# Mutations in a minibinder designed against a bacterial mRNA interferase

The target, a bacterial mRNA interferase, has the sequence: MVDYQWGVFWANLDPARGSEQAGVRPVLVVSVEEVNKVLPVLTVLSLTSLKEGRKIYPVEVFLPASETGLPRDSIAMAYQIRSIAKSRLGEKCGAIVSASLREQIRSAVKLYLDL

The starting design, a helical minibinder of 70 residues, has the sequence: MSKYERYVEEIFETAEDFNASKSKLKQMRRWSRDYLERKLKEAETEKEKEEIREALELLEKKFNEAIAKQ

The two are predicted to dock like this:
Amino acid sequence: MVDYQWGVFWANLDPARGSEQAGVRPVLVVSVEEVNKVLPVLTVLSLTSLKEGRKIYPVEVFLPASETGLPRDSIAMAYQIRSIAKSRLGEKCGAIVSASLREQIRSAVKLYLDL
Amino acid sequence: MSKYERYVEEIFETAEDFNASKSKLKQMRRWSRDYLERKLKEAETEKEKEEIREALELLEKKFNEAIAKQ
Repeated sequence: MVDYQWGVFWANLDPARGSEQAGVRPVLVVSVEEVNKVLPVLTVLSLTSLKEGRKIYPVEVFLPASETGLPRDSIAMAYQIRSIAKSRLGEKCGAIVSASLREQIRSAVKLYLDL
Repeated sequence: MSKYERYVEEIFETAEDFNASKSKLKQMRRWSRDYLERKLKEAETEKEKEEIREALELLEKKFNEAIAKQ
């Protein structure tokens, strides 16, 4: 049985609307595992790779490659939060194990959602 | 650049940045082609249709080259 929460998976985000990120890309599952086990949907944040000169805002979290298992440093974007069907998830390609990094992600989501 | 060309550039950049495998590249190409073909069917102006056709050409060129290099 594979845990979803804090895993990074390839996901198909098509169709998307407006400024939503689209296409097949890595996403981080943030929804709680107890609910992930019983509902056909879960909630993710899209990831993007860190490019030179990219500023990281309080509603974003820097994800070092060494802490995710991804091939590049990346950014989790709390404002790209989406609920998607589990069927949109593909292969697992990383995970966040660090409690400190998980708490940074929680804080960014709380800030974005005014919680 | 059109929003459709930007979509293709972003998907391809993601594939490169995260080292998509050959099988993942084929999957990404297939899903993006299906998406753009659906948008082409829904398009209301000839300008938008031309932009989507150009994006489809770009998609095939970039992904076929990347797949061939693997």

The site on the target is built mostly from strands and loops. The strands supply W10, A11, N12, V24, R25, P26, T48, S49 and S74. The loops add D14, P15, G23, K51, L70 to R72 and L89 to E91, and R88 lies in a helix. The surface thus mixes nonpolar side chains with polar groups and charges of both signs.

Every structure and every effect on binding described here is a computational prediction, not a measurement. Each variant is made from the best design so far, called the incumbent, and compared with it. The first incumbent is the starting design, which cannot be placed on the target with any confidence.

1. Mutating M to I at position 28, in the binder's second helix, leaves predicted affinity about the same. A flexible nonpolar side chain gives way to a stiffer, branched one of similar size. Neither design has a reliable placement on the target, so their contacts cannot be compared. M28 is kept.

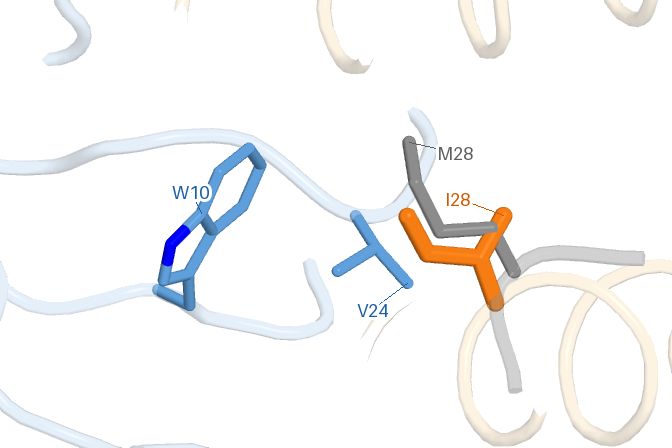
M to I at binder position 28 beside target W10 and V24, with the old side chain in gray, the new one in orange and the target's residues in blue. Here and below, any dashes link polar atoms that lie close in one sampled model; the text follows the consensus of the predictions, so the two can differ.

2. Two mutations, T to M at position 14 in the first helix and A to Y at position 20 in the following loop, are together predicted to impair binding. Both enlarge a small side chain, but the binder's position remains uncertain, and the loss cannot be assigned to either one. Both are discarded.

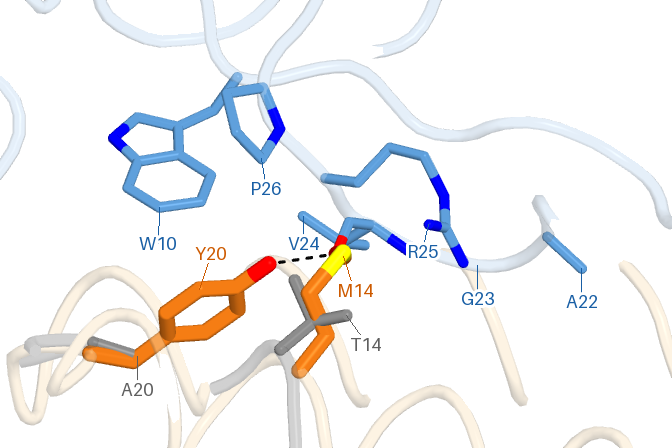
T to M at position 14 and A to Y at position 20, with target W10 and A22 to P26.

3. With E to F at position 10, in the first helix, predicted affinity decreases. The mutation replaces a charged, helix-friendly residue with a nonpolar ring. No dependable contacts are available to explain the result, and the starting design remains the incumbent.

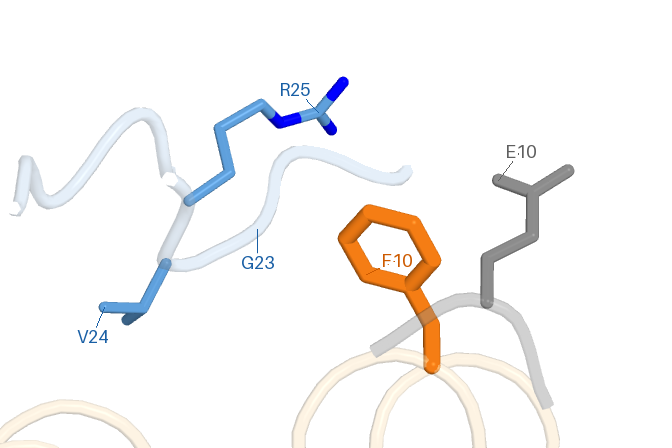
E to F at position 10, with target G23, V24 and R25.

4. Changing E to D at the same position has little effect on predicted binding. The side chain shortens but keeps its charge, and the binder still has no settled placement. Read alongside variant 3, this suggests that position 10 tolerates an acid of either length better than an aromatic ring. E10 stays.

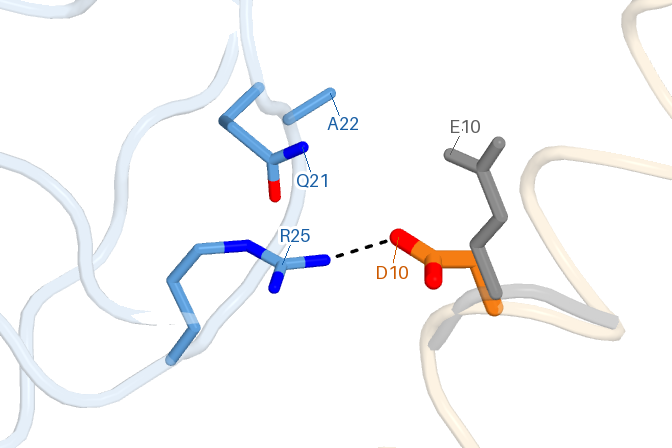
E to D at position 10, with target Q21, A22 and R25.

5. F to L at position 18, at the end of the first helix, is predicted to impair binding. The residue stays hydrophobic but loses its flat ring and some volume. Hydrophobicity alone may therefore be insufficient here, although neither complex is defined well enough to show why. F18 is retained.

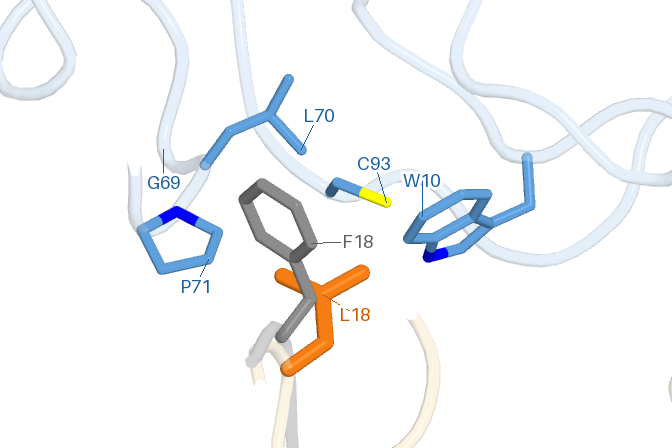
F to L at position 18, with the old binder laid onto the new pose and target W10, G69, L70, P71 and C93 drawn.

6. When T to Y at position 14 is combined with F to W at position 18, predicted affinity decreases. The mutations put larger aromatic side chains on successive turns of the first helix. Crowding is conceivable, but there is no trustworthy arrangement in which to check it, and their effects cannot be separated. Neither is carried forward.

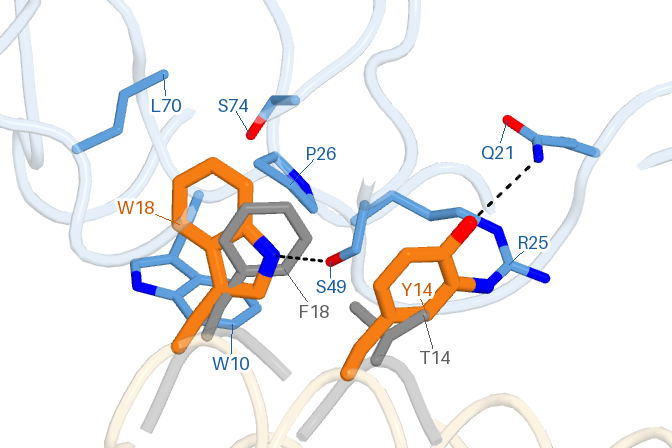
T to Y at position 14 and F to W at position 18, with target W10, Q21, R25, P26, S49, L70 and S74.

7. K to Q at position 24, in the second helix, is predicted to improve binding greatly. Where the K24 design has no clear placement, this variant adopts a defined one, with binder Q24 lying against target W10. A neutral amide is cheaper to withdraw from water than a charged amino group, which may let this part of the binder settle onto the indole ring. The variant becomes the incumbent.

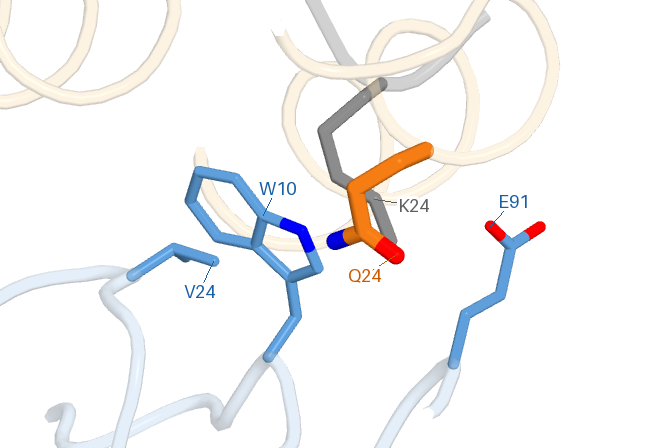
K to Q at position 24, with target W10, V24 and E91.

8. Replacing D with W at position 17, in the first helix, sharply decreases predicted affinity. Binder D17 rests against target S49 and R72, hydrogen-bonds to S49 and forms salt bridges with K51 and R72. W17 still meets S49 and R72, reaches target L50 and hydrogen-bonds to the backbone of target D73, but it cannot supply the salt bridges. The neighbouring binder residue F18 also loses contact with target T48, S49 and P71. The likely reading is that this basic patch suits a small acid, and that the ring's new contacts do not repay the lost charge pairing and disturbed packing. D17 is kept.

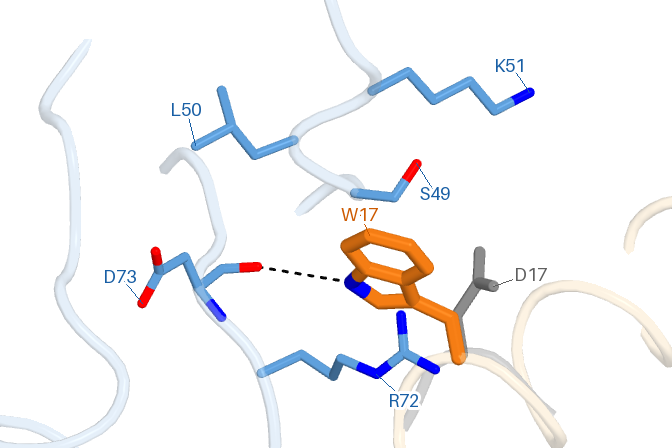
D to W at position 17, with target S49, L50, K51, R72 and D73.

9. Predicted affinity increases with K to R at position 39, in the second helix. Neither side chain makes a persistent contact with the target, so the interface does not explain the gain. The positive charge is preserved, and an effect on the binder's own helix is one possibility. R39 joins Q24 in the incumbent.

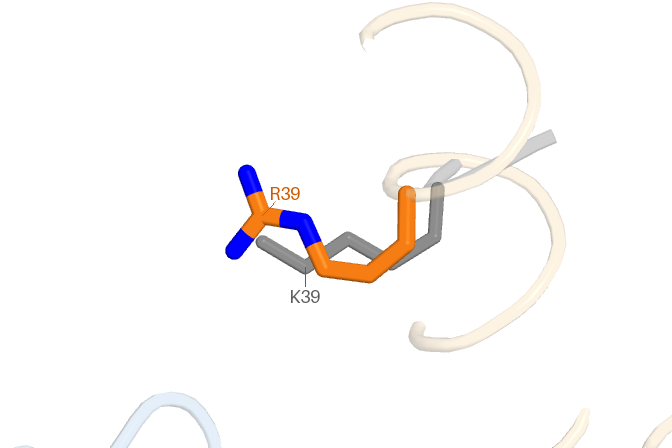
K to R at position 39, with no target residue close enough to be drawn.

10. A to L at position 15, in the first helix, paired with N to H at position 19, in the loop, is predicted to impair binding severely. Binder A15 only grazes target W10, whereas L15 presses against it, and residue 19 touches target P71 in both designs. Elsewhere, binder I11 loses target G23 and binder F18 loses P71. Added bulk may be displacing the first helix, so that closer contact in one place costs contacts on either side. Neither mutation is tested alone, and both are dropped.

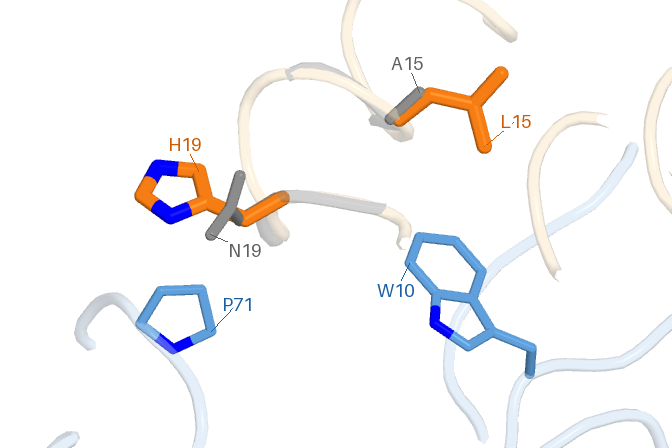
A to L at position 15 and N to H at position 19, with target W10 and P71.

11. W to R at position 31, in the second helix, brings a large decrease in predicted affinity. Binder W31 lies across target A11, N12 and V24, while the R31 variant can no longer be placed reliably. A broad indole presumably covers this uncharged strand surface in a way that a flexible, charged side chain cannot. The incumbent keeps W31.

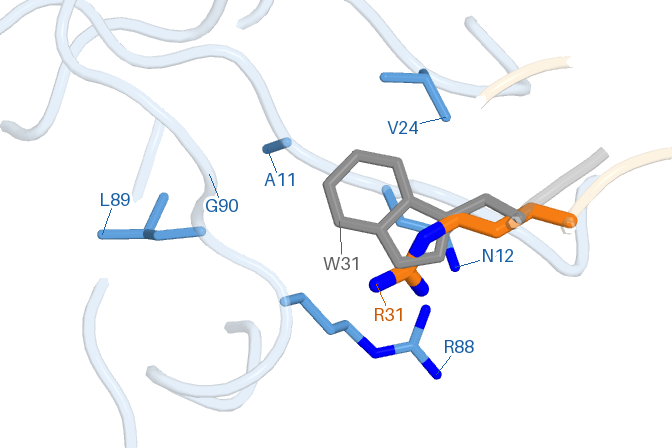
W to R at position 31, with target A11, N12, V24 and R88 to G90.

12. Mutating F to D at position 18 is predicted to impair binding greatly. In the incumbent, binder F18 nestles among target W10, P26, T48, S49, L70, P71 and S74, and with D18 the defined binding mode disappears. A short carboxylate would leave this largely nonpolar hollow unfilled and be costly to bury. Together with the leucine of variant 5, this points to a need for the ring's size and shape as well as its hydrophobicity. F18 stays.

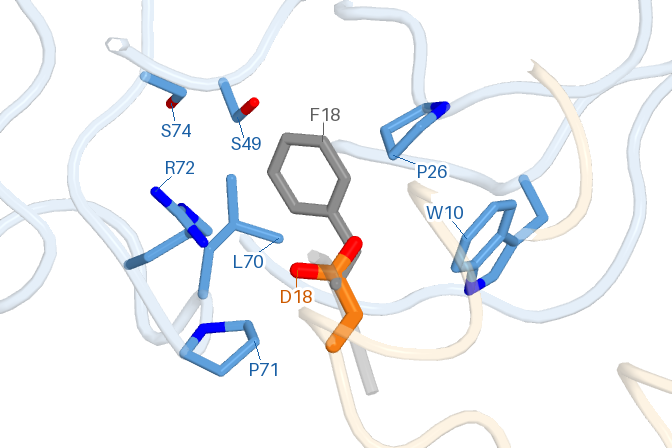
F to D at position 18, with the variant laid onto the earlier design's pose among target W10, P26, S49, L70, P71, R72 and S74.

13. With W to Q at position 31, predicted affinity decreases steeply. Binder Q31 still reaches target N12 and V24 but loses A11, and binder I11 parts from target G23. Since glutamine is neutral, the charge introduced in variant 11 is unlikely to be the whole problem at this position. Both replacements remove a wide aromatic face, which is the more plausible common cause. The mutation is not kept.

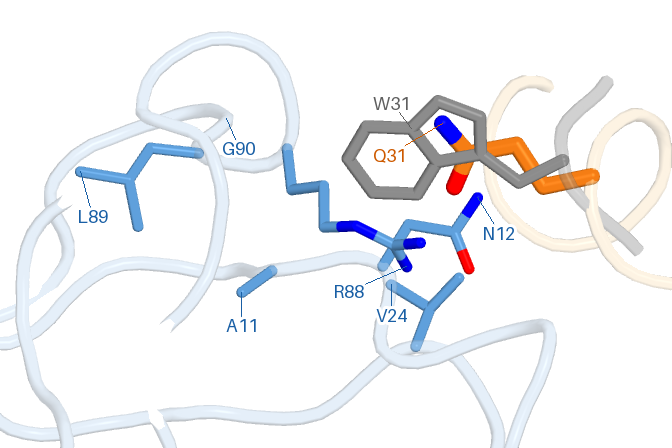
W to Q at position 31, with target A11, N12, V24 and R88 to G90.

14. The combination of S to V at position 23, in the second helix, and N to K at position 64, in the third, is predicted to improve binding. Binder S23 hydrogen-bonds to target E91, whereas V23 leans against that residue. Binder Q24 gains a hydrogen bond to the E91 backbone, while binder F18 loses its contact with target P71. Position 64 has no lasting contact with the target in either form. The rearrangement around E91 is a tempting explanation, but this variant alone cannot apportion the gain. Both mutations enter the incumbent.

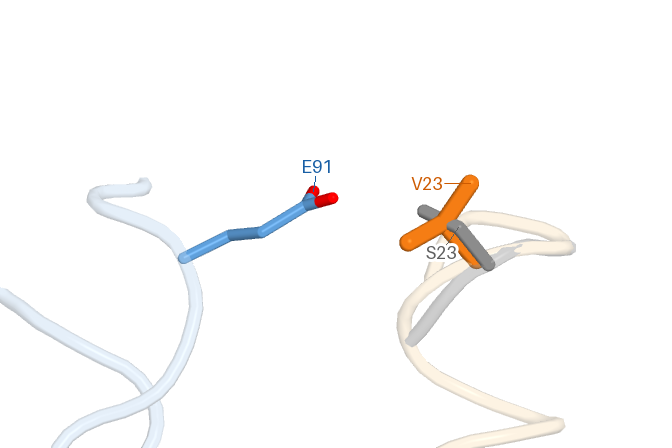
S to V at position 23, with target E91.

15. Reverting V to S at position 23 leaves predicted affinity essentially unchanged. Packing against target E91 gives way to a hydrogen bond again, and the two interactions appear to serve about equally well. Because binder K64 is still present, the comparison suggests that the gain in variant 14 owes more to position 64, although no contact accounts for it. The incumbent retains V23.

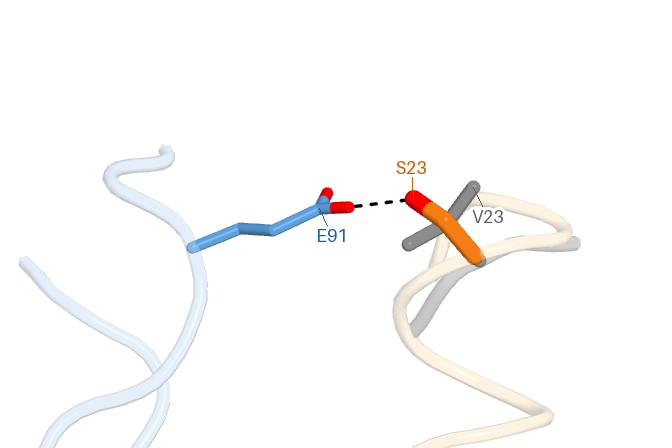
V to S at position 23, with target E91.

16. L to M at position 56, in the third helix, is predicted neither to improve nor to impair binding appreciably. The two hydrophobic side chains are similar in size, and neither engages the target consistently. Binder I11 loses its contact with target V24 at no evident cost. L56 is kept.

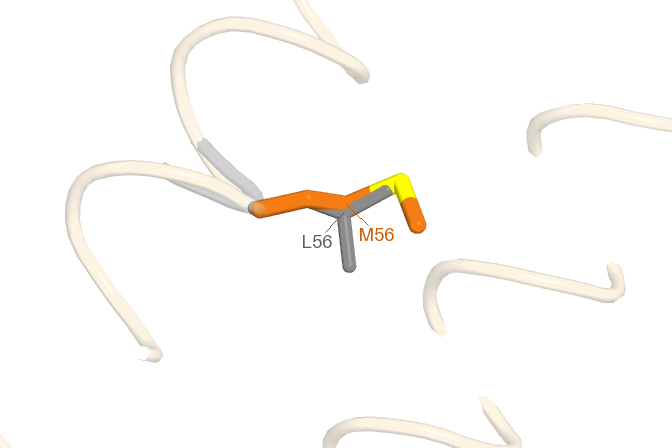
L to M at position 56, with no target residue close enough to be drawn.

The best design overall is variant 14, which carries K to Q at position 24, K to R at position 39, S to V at position 23 and N to K at position 64. Its predicted binding is far better than that of the starting design, and its interface is modelled with confidence.

Its sequence is: MSKYERYVEEIFETAEDFNASKVQLKQMRRWSRDYLERRLKEAETEKEKEEIREALELLEKKFKEAIAKQ

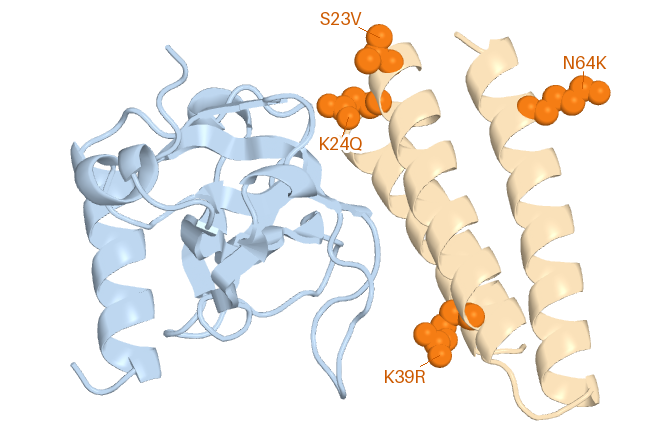
The whole final complex, with the target in pale blue, the binder in pale orange and the side chains that differ from the start as orange spheres.

The predictions favor a binder that uses two helices to cover the surface around target W10 and V24, anchored by aromatic side chains. Binder position 18 is best served by phenylalanine, which fits among target W10, P26 and L70, and position 31 by tryptophan, which spans target A11, N12 and V24. At position 24, beside target W10, neutral glutamine is strongly preferred to lysine, and in the final model it also bonds to the backbone of target E91. Position 17 favors a small acid that can pair with target K51 and R72 and hydrogen-bond to S49.

Other modelled contacts surround these positions, though their individual worth is not established. Binder T14, A20 and M28 meet target W10, binder I11 lies on target G23 and V24, and binder N19 touches target P71. Binder E13 pairs with target K51, while binder Y7 and Y35 reach the loop containing target D14. Position 23 accepts serine or valine, and R39 and probably K64 help predicted binding for reasons the contacts do not reveal.

The predictions argue against trading either aromatic anchor for a polar or charged residue, and against replacing the acid at position 17 with a large ring. They also counsel caution in enlarging binder residues 14, 15, 19 and 20, although these are tested only in pairs. At this site, a larger side chain that gains a local contact can still leave predicted affinity much lower.